The starting design is a nanobody that lies against strands and loops of a Nudix hydrolase domain-containing protein from Bacillota, using its three CDR loops and part of its framework.

Target sequence: MCMVYDGKGRILALDKENDTYTGTTFPGGHVEKGETFQEAVIREVREETGLEIENPQLCGVYHWIKSGVHQVLFLYKTQEYKGTLRRSEEGPVYWIEREAFKKKELAGGMEYVLKIMESPQINECYMRLENGKYVETLY

Starting nanobody: QVQLQESGGGLVQAGGSLRLSCAASGSFSGRYAMTWYRQAPGKQREWVATMFSDGIKSYASSVEGRFTLSRDNAKNTVYLQMNSLKPEDTAVYYCNLWVKKKDYWGQGTQVTVSS

Computed backbone of the complex, before any changes:
Amino acid sequence: MCMVYDGKGRILALDKENDTYTGTTFPGGHVEKGETFQEAVIREVREETGLEIENPQLCGVYHWIKSGVHQVLFLYKTQEYKGTLRRSEEGPVYWIEREAFKKKELAGGMEYVLKIMESPQINECYMRLENGKYVETLY
Amino acid sequence: QVQLQESGGGLVQAGGSLRLSCAASGSFSGRYAMTWYRQAPGKQREWVATMFSDGIKSYASSVEGRFTLSRDNAKNTVYLQMNSLKPEDTAVYYCNLWVKKKDYWGQGTQVTVSS
């Protein structure tokens, strides 16, 4: 997952509407066999937005266990991009002011993703099930 | 089913103004986005501006401050007010509605800005 930003207070967002992940989020997807994490994030941003990003910086990880599988989301950011913004099949892709983004109906966990992206000293979020509820812990 | 009808395109001198309309017929509900795109000959389609159902508006940096979205909910119409037009704004402008994982596209309206 990558937060692409323009250095003028805007970030690149997309809206997803599916049964398992609905709301405003950043570009991202699964790492394919044989890819580095940087290669995967560059490919995913290109596929979903049409932009070619450079020098994605790892901000941290967001992880949880689902159905016995340890899921790990690698969180990147970059200001270095080129190309023309294009919509994918995933939904609308757009530049948005950072404060307006926070007012959107955000996809699950995006508040913790933002804390990791914005806070150099916070590099991990672990989501666990406690007393029938999901609880996020930042590190 | 939803159908979109664009209007308001035309020929204008640089520095002039145009107002595009995108009228939606049919019914739709829930979270949606109405987006203006533009495509100049030989170029890829470019995002211009989006009106969200929650009233949030977003603009490409190339048009911010010159273009303004508004809507009339009674008419199911989104407007794009285009001021201080430049020759580089010349394109076919398309309206899109994204709702419940479906795209609806208008046929496009030509905007031509002369020097």

Residues are numbered sequentially along each chain, not by an antibody scheme. All structures and outcomes here are computed predictions, untested by experiment.

The nanobody's framework W47 rests against target L85, Y94 and W95, with CDR2 alongside, while CDR3 reaches target E17, R87, G91 and P92. Salt bridges join binder R31 to target E105, D54 to K104, E64 to R10 and D103 to R87. Each design is made from, and compared with, the best one so far, called the baseline.

The first design is R31S+D103A. R31 in CDR1 pairs with target E105, and D103 in CDR3 with target R87. It ranks worse, and the model cannot place it reliably. Neither new side chain is charged, so lost salt bridges are a likely cause, though the two replacements cannot be judged separately.

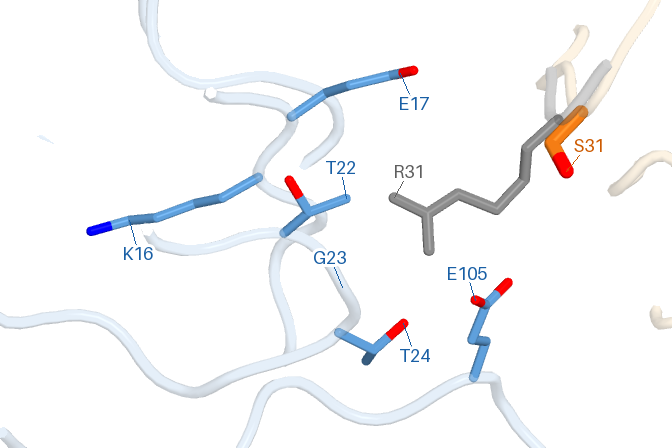
R31S laid onto the baseline pose near target E105 and T24, with the old side chain gray, the new one orange and target residues blue. Only one of the repeated predictions is pictured each time, with dashes for its possible hydrogen bonds; the description keeps to bonds found in a majority of the models.

A33S changes a CDR1 alanine that sits against target P92. The result is expected to be a weaker binder, and its position on the target is uncertain. A proline ring offers a hydroxyl no hydrogen-bond partner, so this spot may prefer a nonpolar group.

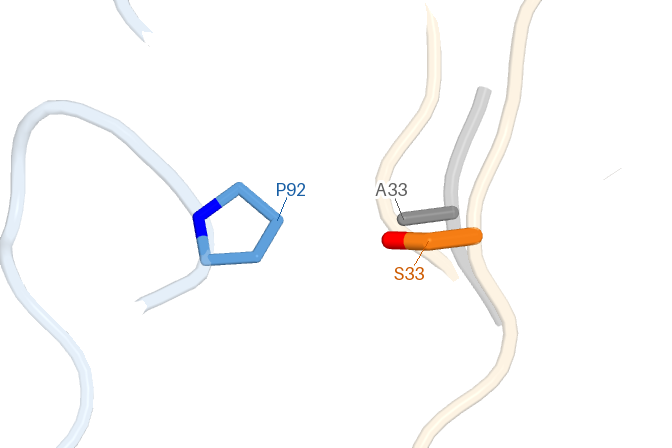
A33S beside target P92.

In CDR2, F52 leans on target Y94, and the next design is F52W. It ranks worse, with no dependable binding arrangement. Tryptophan is still aromatic, but its double ring may need more room than is available.

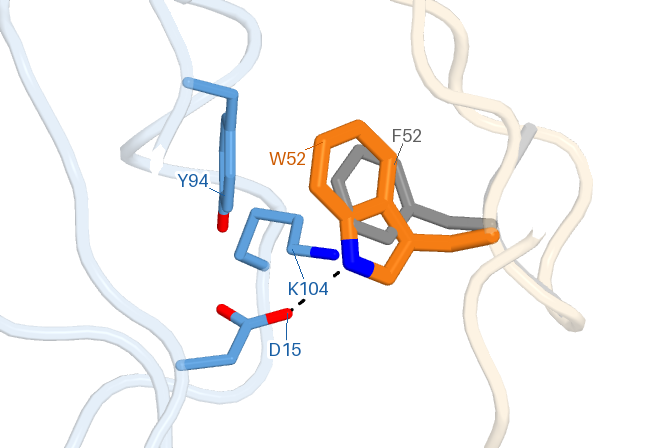
F52W with target D15, Y94 and K104.

K100Q alters a CDR3 lysine that only grazes target E17. A weaker binder is expected, and the model does not settle on a placement. So faint a contact hardly explains this, although the positive charge may help near an acidic loop.

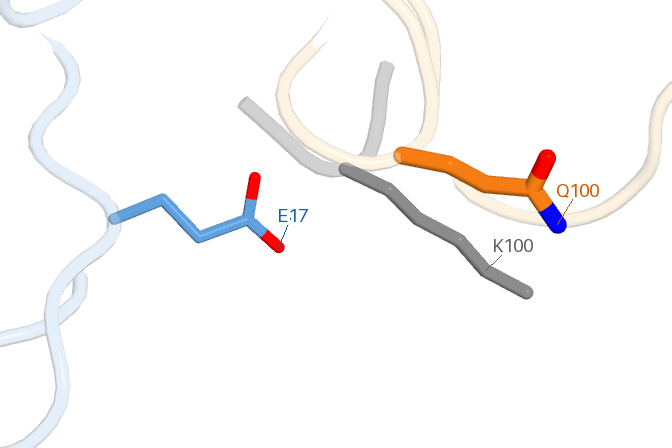
K100Q near target E17.

I56Y replaces a CDR2 isoleucine lying against target K104. This design ranks better and becomes the baseline. Y56 meets target I96 and A100 and hydrogen-bonds to the backbone of E97, contacts that plausibly contribute to the gain. The wider interface also shifts: binder R31 gains a hydrogen bond to target T24, E46 leaves target T84, and E64 loses both its salt bridge to target R10 and its unfavorable closeness to target E97.

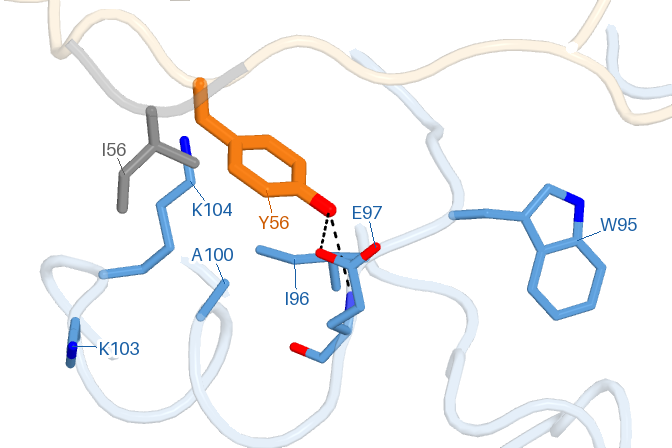
I56Y among target I96, E97, A100 and K104.

F52K puts a lysine in place of the ring that contacts target Y94. The design ranks far worse and cannot be positioned with confidence. Lysine probably covers the tyrosine poorly, and it would bring a positive charge near target K104.

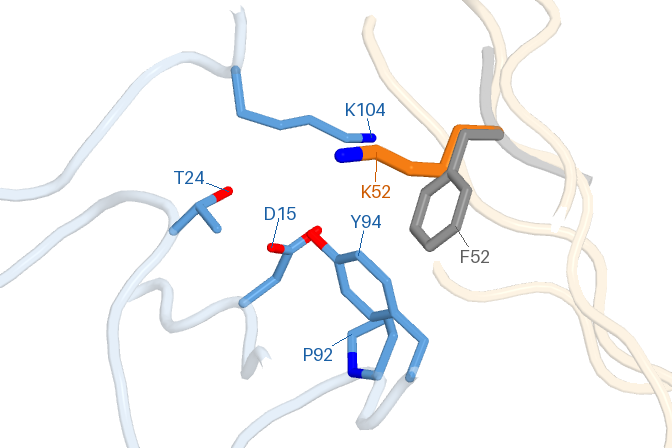
F52K laid onto the baseline pose near target D15, P92, Y94 and K104.

Y56N+S58F changes CDR2 in two places. Y56 contacts target I96, E97 and A100, while S58 hydrogen-bonds to the backbone of target W95. The pair is expected to make a much weaker binder, with no trustworthy placement. Asparagine offers little nonpolar surface, and phenylalanine adds bulk while removing a hydroxyl; either could be responsible.

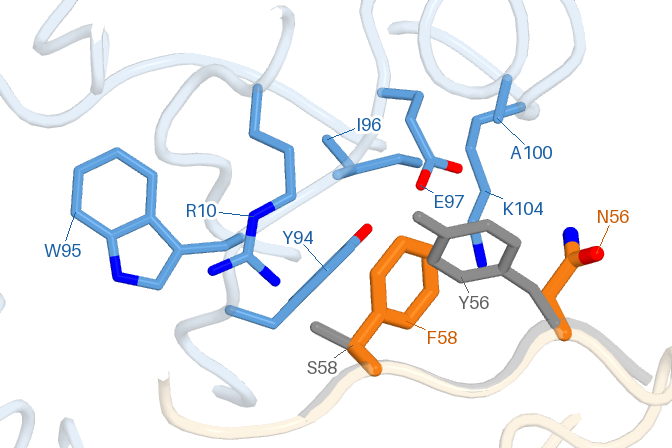
Y56N+S58F laid onto the baseline pose along target Y94, W95, I96 and E97.

Next comes F52L+K101R. F52 touches target Y94, and in the current baseline K101 of CDR3 lies against target E17 and N18 and forms a salt bridge with D19. The design is expected to be a stronger binder, and both replacements carry forward. L52 contacts target P92 as well as Y94, while R101 hydrogen-bonds to the backbone of target E17 and gives up the D19 bridge. Binder Y56 now also reaches target Y94, and W47 trades its Y94 contact for a backbone hydrogen bond to target T84. The contacts of binder R31 with T24 and Y37 with R87 disappear. Leucine may fit more snugly than a flat ring, but neither replacement can be credited alone.

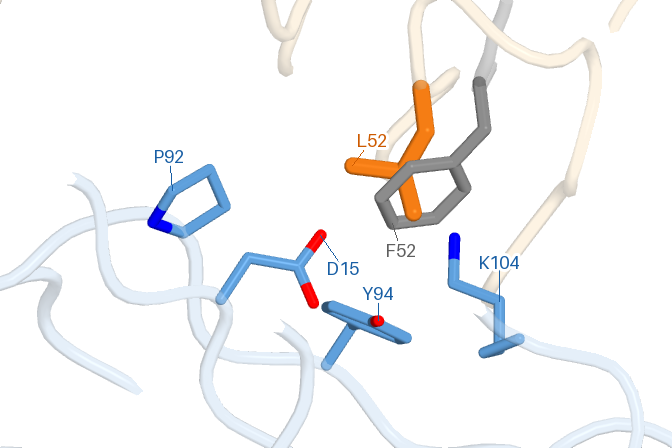
F52L with target P92, Y94, D15 and K104.

L52W exchanges the leucine lying against target P92 and Y94 for tryptophan. It ranks far worse, and its docking is unreliable. Tryptophan has now lost ground against both phenylalanine and leucine, which suggests a size limit at this position.

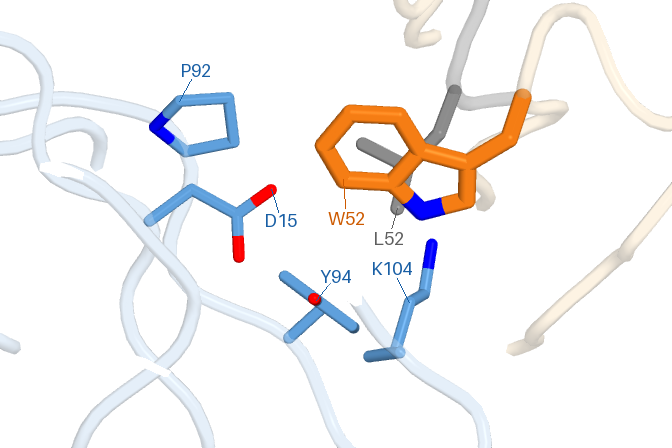
L52W near target P92, Y94, D15 and K104.

W98 in CDR3 spreads across target R87, G91 and P92. With W98Q, a much weaker binder is expected, and no clear complex emerges. An indole ring can lie flat against proline, glycine and the side of an arginine, and the smaller, polar glutamine probably cannot cover that surface.

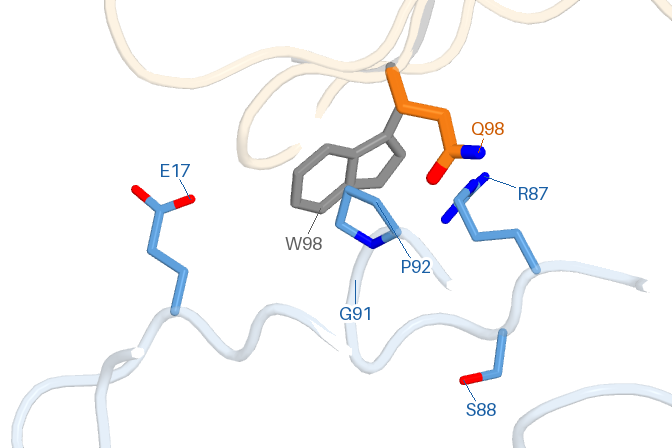
W98Q laid onto the baseline pose by target R87, G91 and P92.

R101I replaces the arginine that hydrogen-bonds to the backbone of target E17. The design ranks far worse, leaving the model unsure where it sits. Isoleucine has neither charge nor a side-chain hydrogen-bond donor, so it likely suits the neighborhood of target E17, E89 and E90 less well than lysine or arginine.

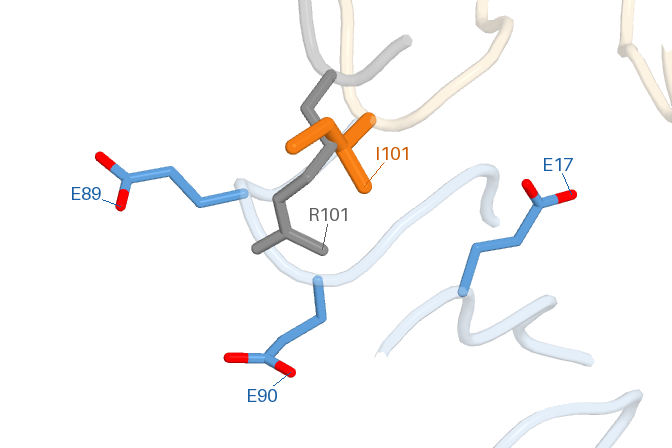
R101I among target E17, E89 and E90.

S58N+W98F alters the serine bonded to the backbone of target W95 and the tryptophan covering target R87, G91 and P92. This is expected to be a much weaker binder, again without a reliable placement. Both replacements keep some of the original chemistry, but asparagine may be too long or phenylalanine too small. The pairing leaves open which matters.

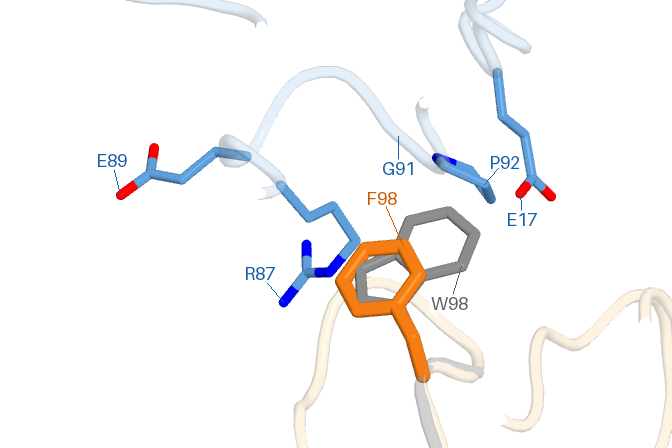
W98F laid onto the baseline pose near target E17, R87, G91 and P92.

Y56F removes the hydroxyl from a tyrosine that touches target Y94, I96 and A100 and hydrogen-bonds to the backbone of E97. It ranks worse. F56 keeps the Y94 and I96 contacts but loses A100 and the hydrogen bond. When a ring occupies this position, the hydroxyl apparently helps to anchor it.

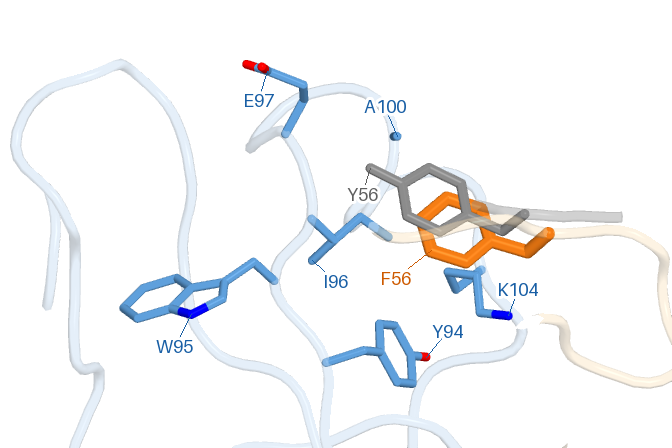
Y56F beside target Y94, I96, E97 and A100.

D103S changes the aspartate paired with target R87. The design ranks far worse, and its placement is doubtful. Serine is polar but uncharged, and since it is the only replacement, the result points to the salt bridge as an important contact.

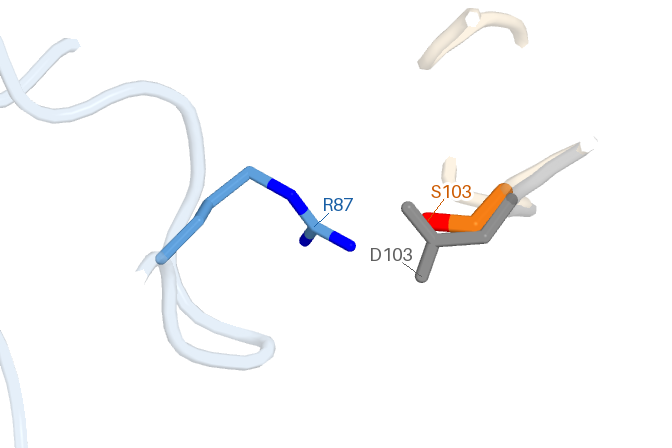
D103S laid onto the baseline pose next to target R87.

Y56V puts a small branched side chain where tyrosine contacts target Y94, I96, A100 and the E97 backbone. The design is expected to be a much stronger binder and becomes the baseline. V56 touches just Y94 and I96. Elsewhere, binder S58 gains contact with target Y94 and W98 gains a hydrogen bond to target E17, while Y59 loses its backbone hydrogen bond to target R10.

Valine touches the same residues as phenylalanine did, so its own contacts do not explain the gain. Its compactness may let the neighboring residues settle more closely, in which case the E97 bond is useful to a bulky ring but unnecessary for a small side chain.

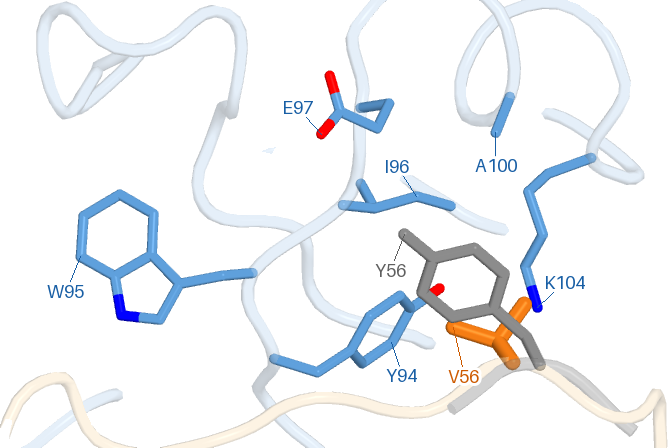
Y56V with target Y94, W95, I96 and E97.

S58F+D103Y follows. S58 now nestles against target Y94 and W95 while bonding to the W95 backbone, and D103 still pairs with target R87. The design ranks far worse and has no convincing placement. Crowding at 58 and loss of charge at 103 are both plausible causes, and they cannot be separated here.

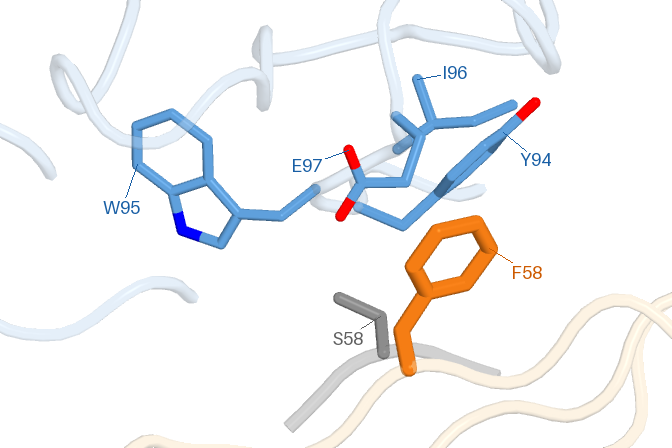
S58F along target Y94, W95, I96 and E97.

S58A takes only the hydroxyl from the serine that touches target Y94 and W95 and bonds to the W95 backbone. A much weaker binder is expected, and the complex is poorly defined. Alanine adds no bulk, so the missing hydrogen bond is the likeliest explanation.

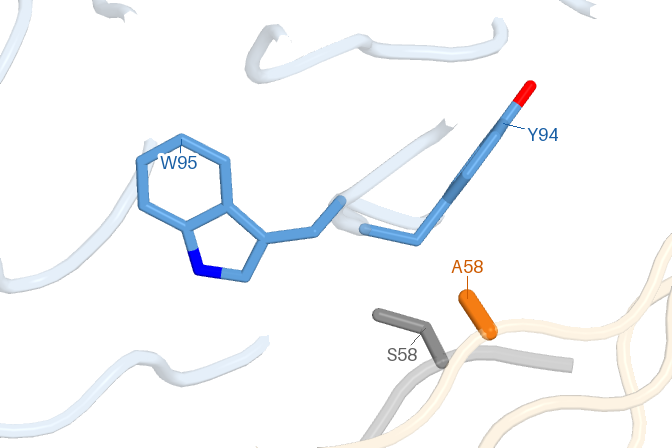
S58A beside target Y94 and W95.

S58R gives that same serine, bonded to target W95 and touching Y94, a long, charged side chain. It ranks far worse, and the model finds no reliable fit. Arginine can donate hydrogen bonds, but it is probably too long to make this one, and target R10 nearby may repel it.

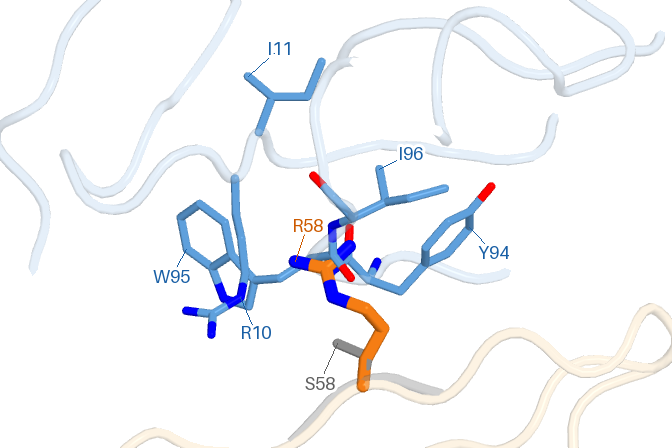
S58R laid onto the baseline pose near target R10, Y94 and W95.

The best design overall carries F52L+I56V+K101R relative to the start. It ranks far better than the starting nanobody, and its interface is predicted with confidence.

Final nanobody: QVQLQESGGGLVQAGGSLRLSCAASGSFSGRYAMTWYRQAPGKQREWVATMLSDGVKSYASSVEGRFTLSRDNAKNTVYLQMNSLKPEDTAVYYCNLWVKRKDYWGQGTQVTVSS

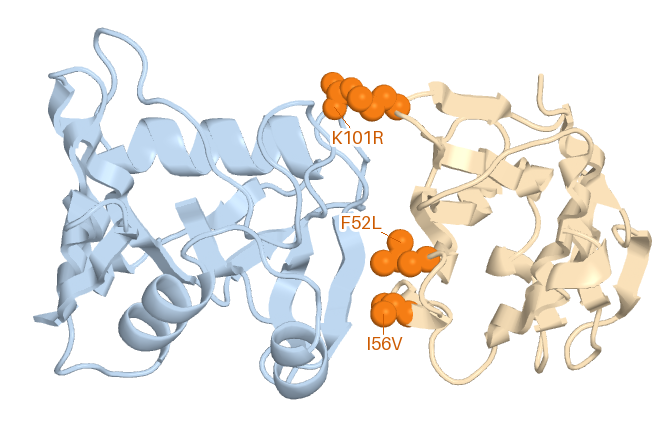
The final complex, with the target pale blue, the binder pale orange and the side chains that differ from the start as orange spheres.

For this target, the predictions favor compact side chains along P92, Y94, W95 and I96. In the binder, that means alanine at 33, valine at 56 and a medium-sized nonpolar residue at 52, although leucine's advantage there is seen only together with K101R. Serine at 58 supplies a short hydrogen-bonding group for the target's W95 backbone, and every design that replaces it ranks far worse.

In CDR3, the predictions favor tryptophan at 98 to cover target R87, G91 and P92 and bond to E17, and aspartate at 103 to pair with target R87. They also favor positive residues at 100 and 101 near the acidic loops, where R101 ends up bonded to the backbone of target E89. Binder W47 against target T84, L85 and W95, and the salt bridges from D54 to target K104 and E64 to target R10, complete the modelled interface, though these positions are never varied.

The predictions argue against tryptophan or lysine at 52, phenylalanine at 56, serine at 33, glutamine at 98, any of the tested substitutes for S58, and removing the charge at 100, 101 or 103.